Researcher: The binder covers the extended N-terminal stretch of its target, the loop that follows, and part of the neighbouring strands. That target is the head decoration protein of Pectinatus frisingensis, and the design is an 85-residue minibinder.

Target sequence: MSIRDTVTGVSYDALIADSSVPALTKIVTLTAGQGILARGTILGITTSTGNAVVVKTGATDGSAAANCILADDNVDTTNAAVNATAYVSGVFTRDLLTVSTGDTVAVHEEELRDKSIYLTKISQ

Starting binder: DNYYEPVKEFVRIQATVRYGNEAAELPPEAIRQLGPREFELNLDGVRMDRPGTYTFKALLNVRLKSGRVPTAIRRYEIEVPPPHQ

Computed backbone of the complex, before any changes:
């Protein structure tokens, strides 16, 4: 069984800014109870479980440090832990990344850079 | 005017499969480029014996005639019926 497709043209995908650093992926386990998570959510890894949660400045469980970026759309973690794809490298549009209310993308930029995840802005 | 740019060639192809709360990457040998703008995902190695929806995503880095290399995503769903259907 196979899937075949022809890609003759593309609409703009704004999240991944370019491919100078390949956007490589890994599988992560998203902890239950985080609701529906959007593609582009910055994730941290809890040290006790190795599971992924939305990065949060000030967290003491290890998830204050940005690790990767959620690659799947609309991942519903409300009632169960969910395995999902996350970017571990690449060049991403800063303005399209998501963090928790009260947090900022800017405070996590150097953490992502240490992981070969680079942010750029859509300049004027 | 801005409009849909034509694809010149693939630069990279990656693929994943999701089944409920489970996800896995397809290995590189399951991904075959058939031409500059055509690819195939071989599903023979994907365990699909459980009923329900299997969602495949292809993450494509494509070179445009302009020289830009954006990412495109394609999604495919395969429904596996319950036993005795």
């Amino acid at each position: 069984m196979s899937i075949r497709d022809t890609v003759t043209g593309v609409s703009y995908d704004a999240l991944i800014a370019d491919s100078s650093v390949p956007a490589l992926t890994k599988i992560v386990t998203l902890t239950a109870g985080q609701g529906i998570l959007a593609r582009g959510t910055i994730l941290g890894i809890t040290t006790s479980t190795g599971n992924a949660v939305v990065v949060k400045t000030g967290a003491t469980d290890g998830s204050a440090a940005a690790n990767c970026i959620l690659a799947d759309d609309n991942v519903d973690t409300t009632n169960a832990a969910v395995n999902a794809t996350a970017y571990v490298s690449g060049v991403f549009t800063r303005d399209l990344l998501t963090v928790s209310t009260g947090d900022t993308v800017a405070v996590h930029e150097e953490e992502l850079r240490d992981k070969s995840i680079y942010l750029t802005k859509i300049s004027q | 005017d801005n409009y849909y740019e034509p694809v010149k060639e693939f630069v990279r192809i990656q693929a994943t499969v999701r089944y409920g709360n489970e996800a896995a990457e397809l290995p590189p040998e399951a991904i075959r480029q058939l031409g500059p703008r055509e690819f195939e995902l071989n599903l023979d190695g994907v365990r699909m014996d459980r009923p329900g929806t299997y969602t495949f995503k292809a993450l494509l880095n494509v070179r445009l005639k302009s020289g830009r290399v954006p990412t495109a995503i394609r999604r495919y769903e395969i429904e596996v019926p319950p036993p005795h259907q």

Modeller: All structures and binding changes here are computed, by scoring predicted interfaces, rather than measured. Each step makes one mutation in the binder and is compared with the parent, the best design so far.

Researcher: What does T71→S do, in strand 6?

Modeller: It scores below the parent and is dropped. Both side chains touch target I16, but serine lacks a methyl group and may cover it less well. Elsewhere, binder K57 loses a hydrogen bond to the target A71 backbone, and binder R75 loses its salt bridge with target D73.

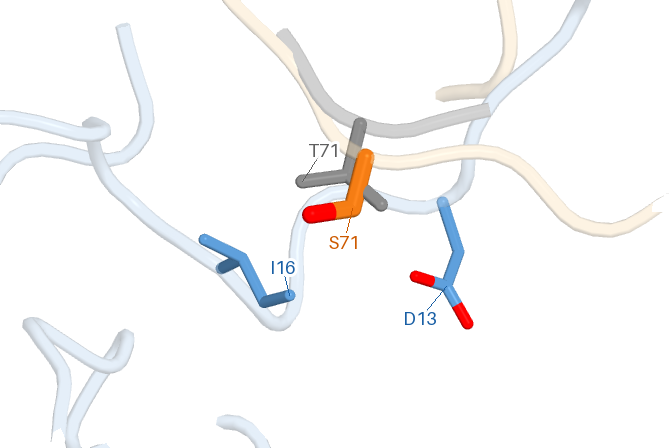
T71→S beside target D13 and I16, with the old side chain gray, the new one orange and target residues blue. These views use one predicted model apiece and draw its polar contacts as dashes; the text counts only contacts that most of the models share.

Researcher: And K57→F, in strand 5?

Modeller: It is predicted to weaken binding, so lysine stays. Lysine pairs with target D72 and hydrogen-bonds to the target A71 backbone. Phenylalanine can do neither and finds no lasting partner, which probably outweighs the contacts gained elsewhere.

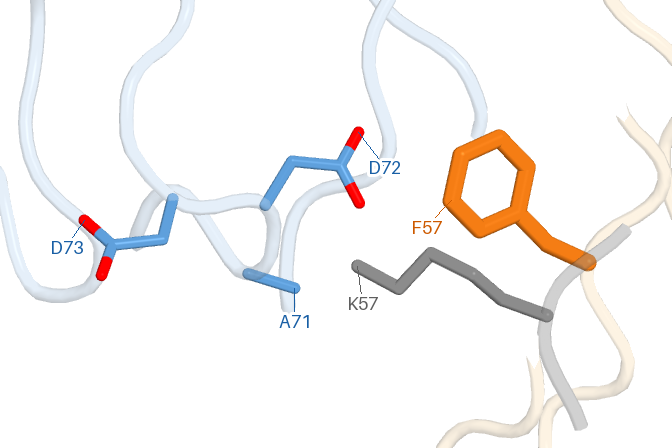
K57→F with target A71, D72 and D73.

Researcher: What about K57→H?

Modeller: This is also inferior by the score. Histidine cannot be placed reliably, so its contacts are uncertain. Being shorter and mostly neutral, it may be a poor substitute for lysine opposite target D72.

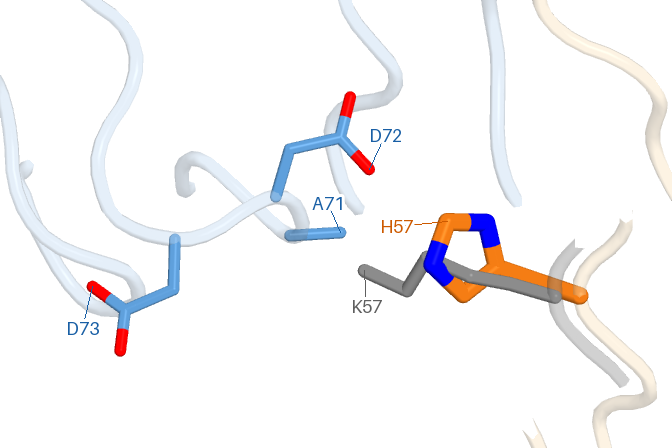
K57→H near target A71, D72 and D73.

Researcher: How does E5→M fare, in the binder's N-terminal loop?

Modeller: It scores above the parent and is carried forward. The backbone hydrogen bond with target V10 remains, and methionine now also lies against that valine, a nonpolar neighbour likely to suit it better than glutamate. Binder R12 and Q14 gain contact with target L24, and binder T71 hydrogen-bonds to target S19.

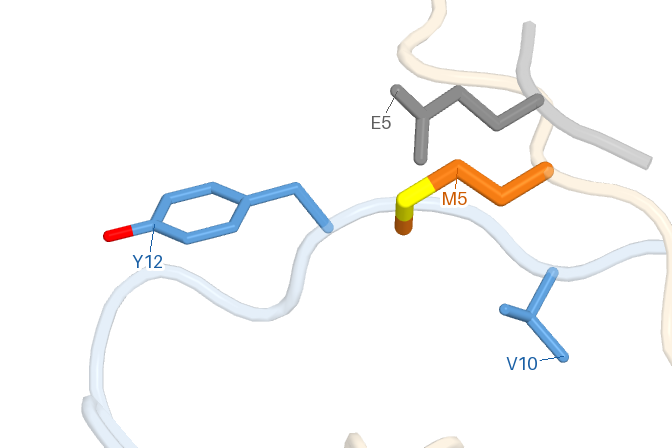
E5→M with target V10 and Y12.

Researcher: What follows from E38→D, in strand 4?

Modeller: The score is about level, and the parent stands. Glutamate only grazes target R4, D5 and T6. The shorter aspartate touches and hydrogen-bonds to T6, but that added contact brings no clear benefit.

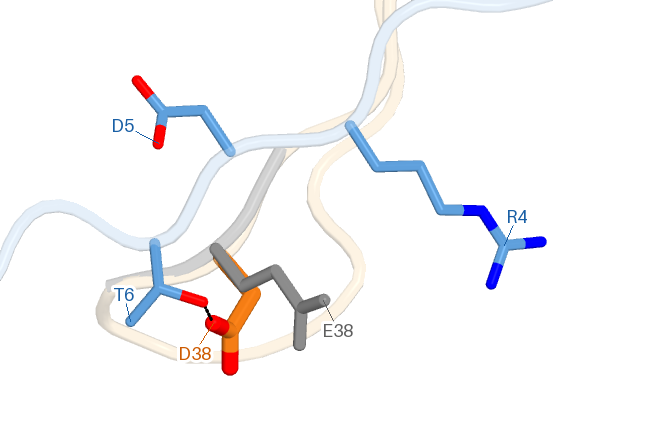
E38→D alongside target R4, D5 and T6.

Researcher: And N61→Y, in strand 5?

Modeller: That design is expected to be a much weaker binder and is discarded. Asparagine hydrogen-bonds to target S19, whereas tyrosine lies against target I16 and A23 and bonds to the latter's backbone. Meanwhile binder M5, V7 and R12 lose their packing against target V10, V7 and L24, respectively. Accommodating the large ring may shift the rest of the interface.

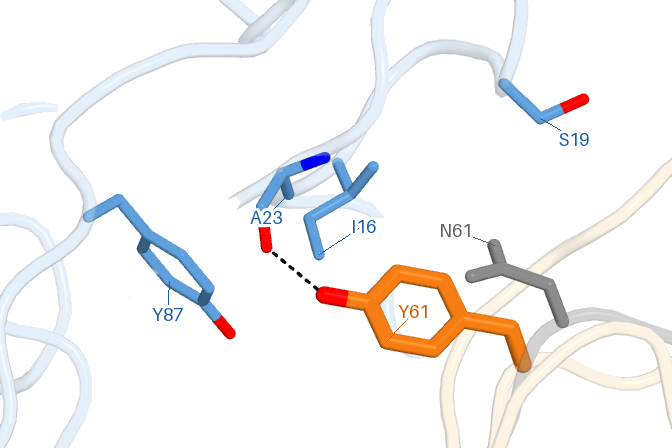
N61→Y among target I16, S19, A23 and Y87.

Researcher: What does the step K57→R give?

Modeller: It scores below the parent. Arginine keeps the salt bridge with target D72, but loses the bond to the target A71 backbone and brings its positive charge near target R39. Taken with phenylalanine and histidine, this suggests that the site needs lysine's shape as well as its charge.

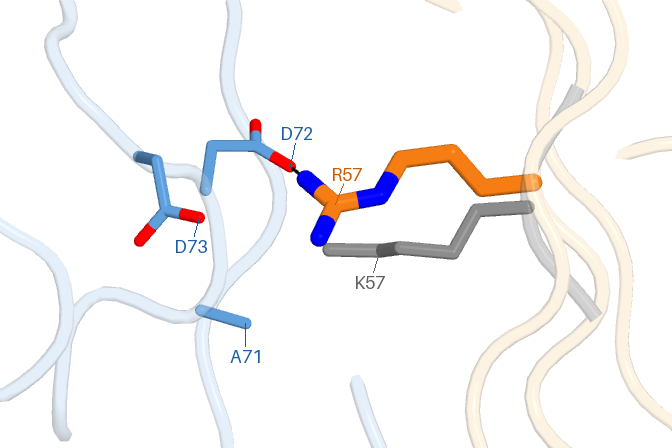
K57→R beside target A71, D72 and D73.

Researcher: How about V69→I, in strand 6?

Modeller: Predicted binding is essentially unchanged, so valine stays. Both residues hydrogen-bond to target S19 through their backbone, and the extra carbon finds no new partner.

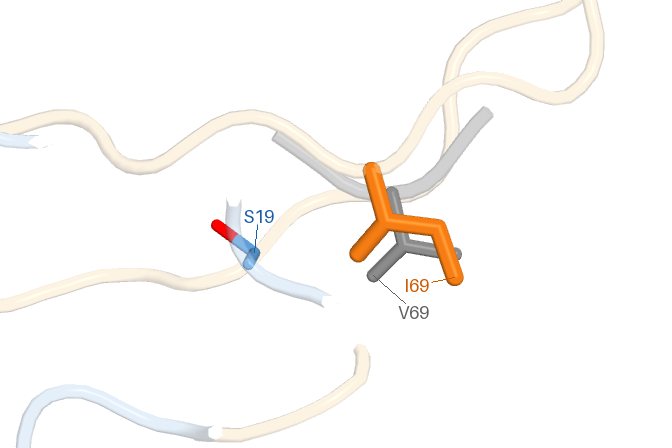
V69→I next to target S19.

Researcher: What happens with A23→L, in strand 2?

Modeller: It is predicted to strengthen binding and joins M5 in the parent. Alanine touches only target N83, while leucine also reaches target I27 and A84, plausibly burying more nonpolar surface on those strands. Nearby, binder N21 rearranges its hydrogen bonding with target N83 and adds a bond to the target A81 backbone, although binder Q14 and E25 give up hydrogen bonds.

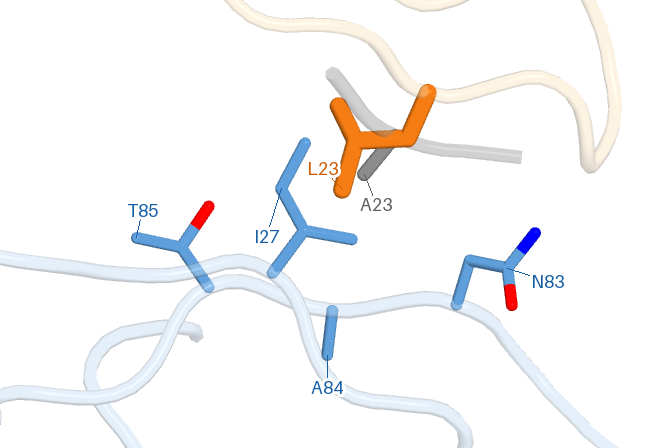
A23→L with target I27, N83, A84 and T85.

Researcher: And R37→M, in the loop before strand 4?

Modeller: By the score it is inferior, and arginine is retained. The backbone bond with target V7 survives, and methionine adds contact with target T8. However, binder M5 stops packing against target V10, and binder V69 loses its bond to target S19. Other contacts form too, so the cause is unclear.

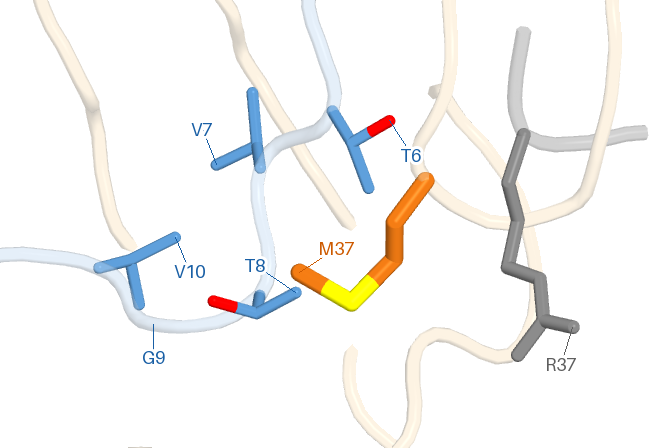
R37→M along target T6, V7, T8, G9 and V10.

Researcher: What does Y4→E do, in the N-terminal loop?

Modeller: It roughly ties with the parent and is not kept. Tyrosine rests against target G9, and glutamate against both G9 and V10, so the aromatic ring seems dispensable.

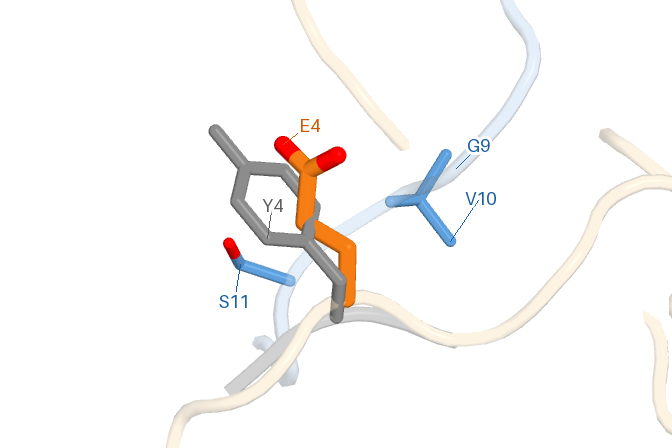
Y4→E near target G9, V10 and S11.

Researcher: How does P70→R fare, in strand 6?

Modeller: It is superior by the score and becomes the parent. Proline hardly reaches target V10 and S19, while arginine lies against target Y12, and its long chain and flat charged tip generally suit aromatic rings. Removing proline may also relax the strand: binder T71 gains a backbone hydrogen bond to target S19, whose bonding with binder V69 changes. Binder Q14 also gains a bond to target T25.

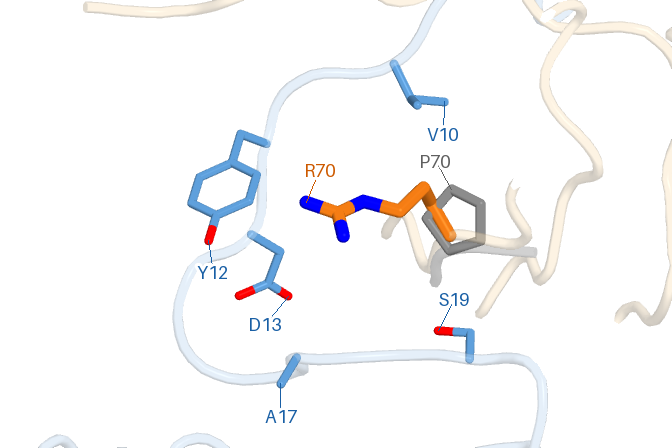
P70→R with target V10, Y12, D13, A17 and S19.

Researcher: What about F39→K, in strand 4?

Modeller: The score hardly moves, and phenylalanine stays. Both keep the backbone pairing with target D5. Lysine trades the ring's packing against target D5 and V7 for a salt bridge with D5, apparently an even exchange.

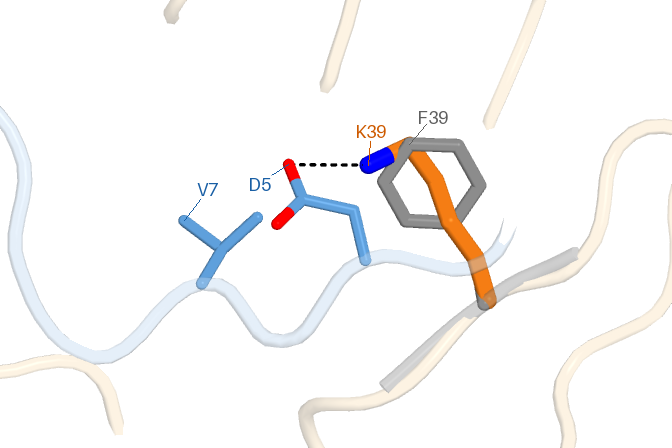
F39→K beside target D5 and V7.

Researcher: And R18→K, in strand 1?

Modeller: A weaker binder is expected, so the mutation is dropped. Both residues hydrogen-bond to the target N83 backbone and carry the same charge; the contacts do not explain the difference.

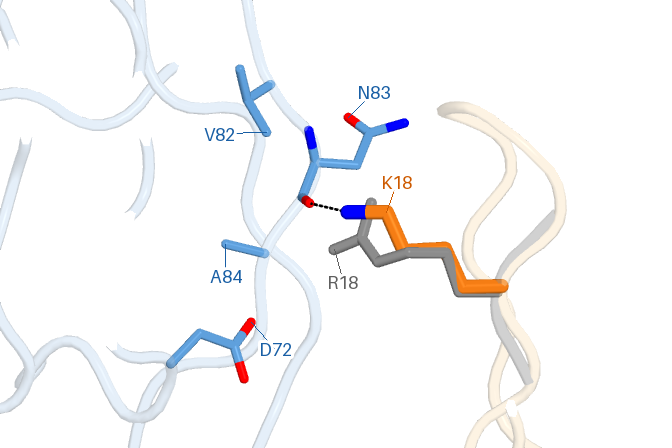
R18→K with target D72, V82, N83 and A84.

Researcher: What comes of N21→D, in the loop between strands 1 and 2?

Modeller: It scores far below the parent. Asparagine nestles against target V82 and N83 and hydrogen-bonds to the backbone of target A81 and N83. Aspartate keeps only the bond from its own backbone to N83. The likely reason is that an amide can donate hydrogen bonds to backbone carbonyls, which a carboxylate cannot.

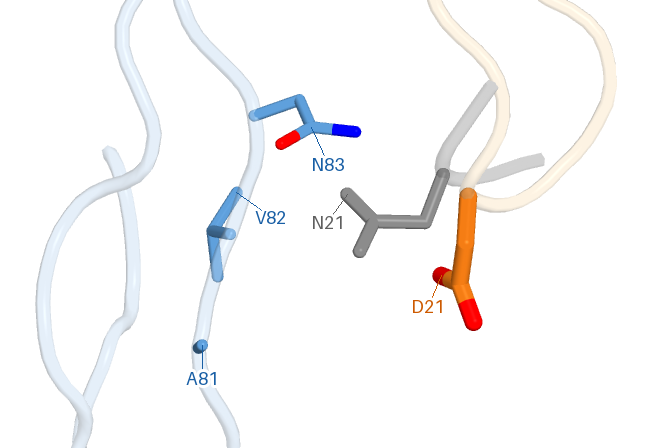
N21→D near target A81, V82 and N83.

Researcher: How about A24→L, in strand 2?

Modeller: It is predicted to weaken binding greatly, and alanine stays. Alanine just brushes target I27, and leucine makes no consistent target contact. Binder N21 loses its packing and hydrogen bonds with target N83, so the added bulk may act indirectly by displacing that loop.

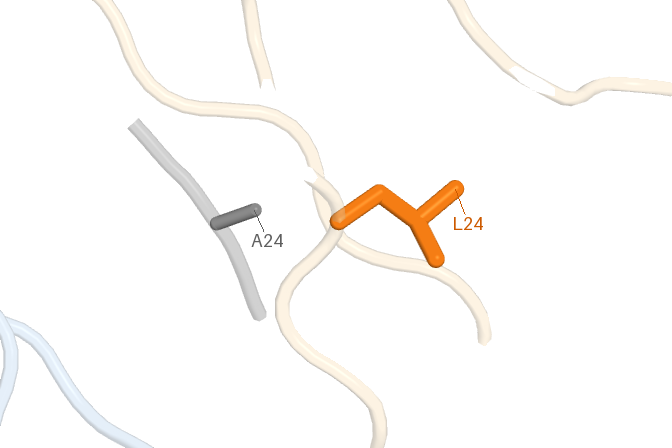
A24→L with the old binder laid onto the new pose and no target residue close enough to draw.

Researcher: And V69→T, in strand 6?

Modeller: It scores about the same as the parent and is not adopted. Threonine still touches target S19, though without valine's backbone pairing. Together with the isoleucine result, this suggests tolerance for similarly branched side chains, polar or not.

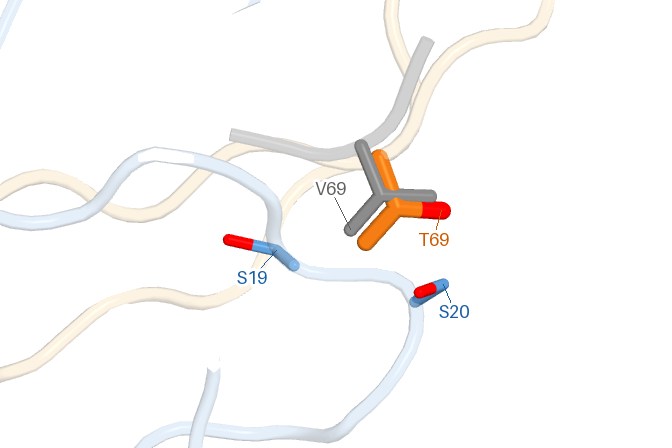
V69→T beside target S19 and S20.

Researcher: Which design is best overall?

Modeller: The one carrying E5→M, A23→L and P70→R. It scores far above the starting design, and its interface is predicted with confidence.

Final binder: DNYYMPVKEFVRIQATVRYGNELAELPPEAIRQLGPREFELNLDGVRMDRPGTYTFKALLNVRLKSGRVRTAIRRYEIEVPPPHQ

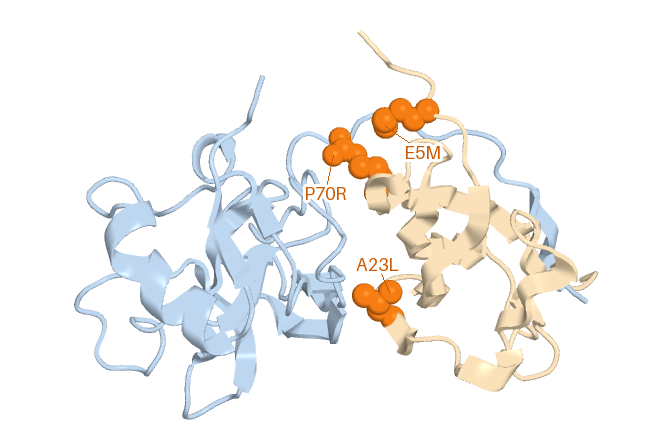
The whole final complex, with the target pale blue, the binder pale orange and the side chains changed by E5→M, A23→L and P70→R as orange spheres.

Researcher: What does this target want from a binder?

Modeller: The predictions favor backbone pairing along the target's N-terminal stretch, through binder M5, V7, R37, F39, L41 and L43. Binder F56, Y76 and I78 cover target I3, and binder E40 pairs with target R4, though no step tests those side chains. Around this core, they favor longer side chains where a partner is within reach: methionine at binder position 5 against target V10, leucine at 23 against target I27 and A84, and arginine at 70 against target Y12.

Several polar sites appear exacting. The preferred binder residues are asparagine at 21 for the target backbone, lysine at 57 for target D72, arginine at 18 and 37, and threonine at 71. Binder positions 4, 38, 39 and 69 tolerate the substitutions tried. Above all, the predictions favor avoiding a carboxylate at 21 and bulky replacements at 24 or 61, which come with lost contacts elsewhere in the interface.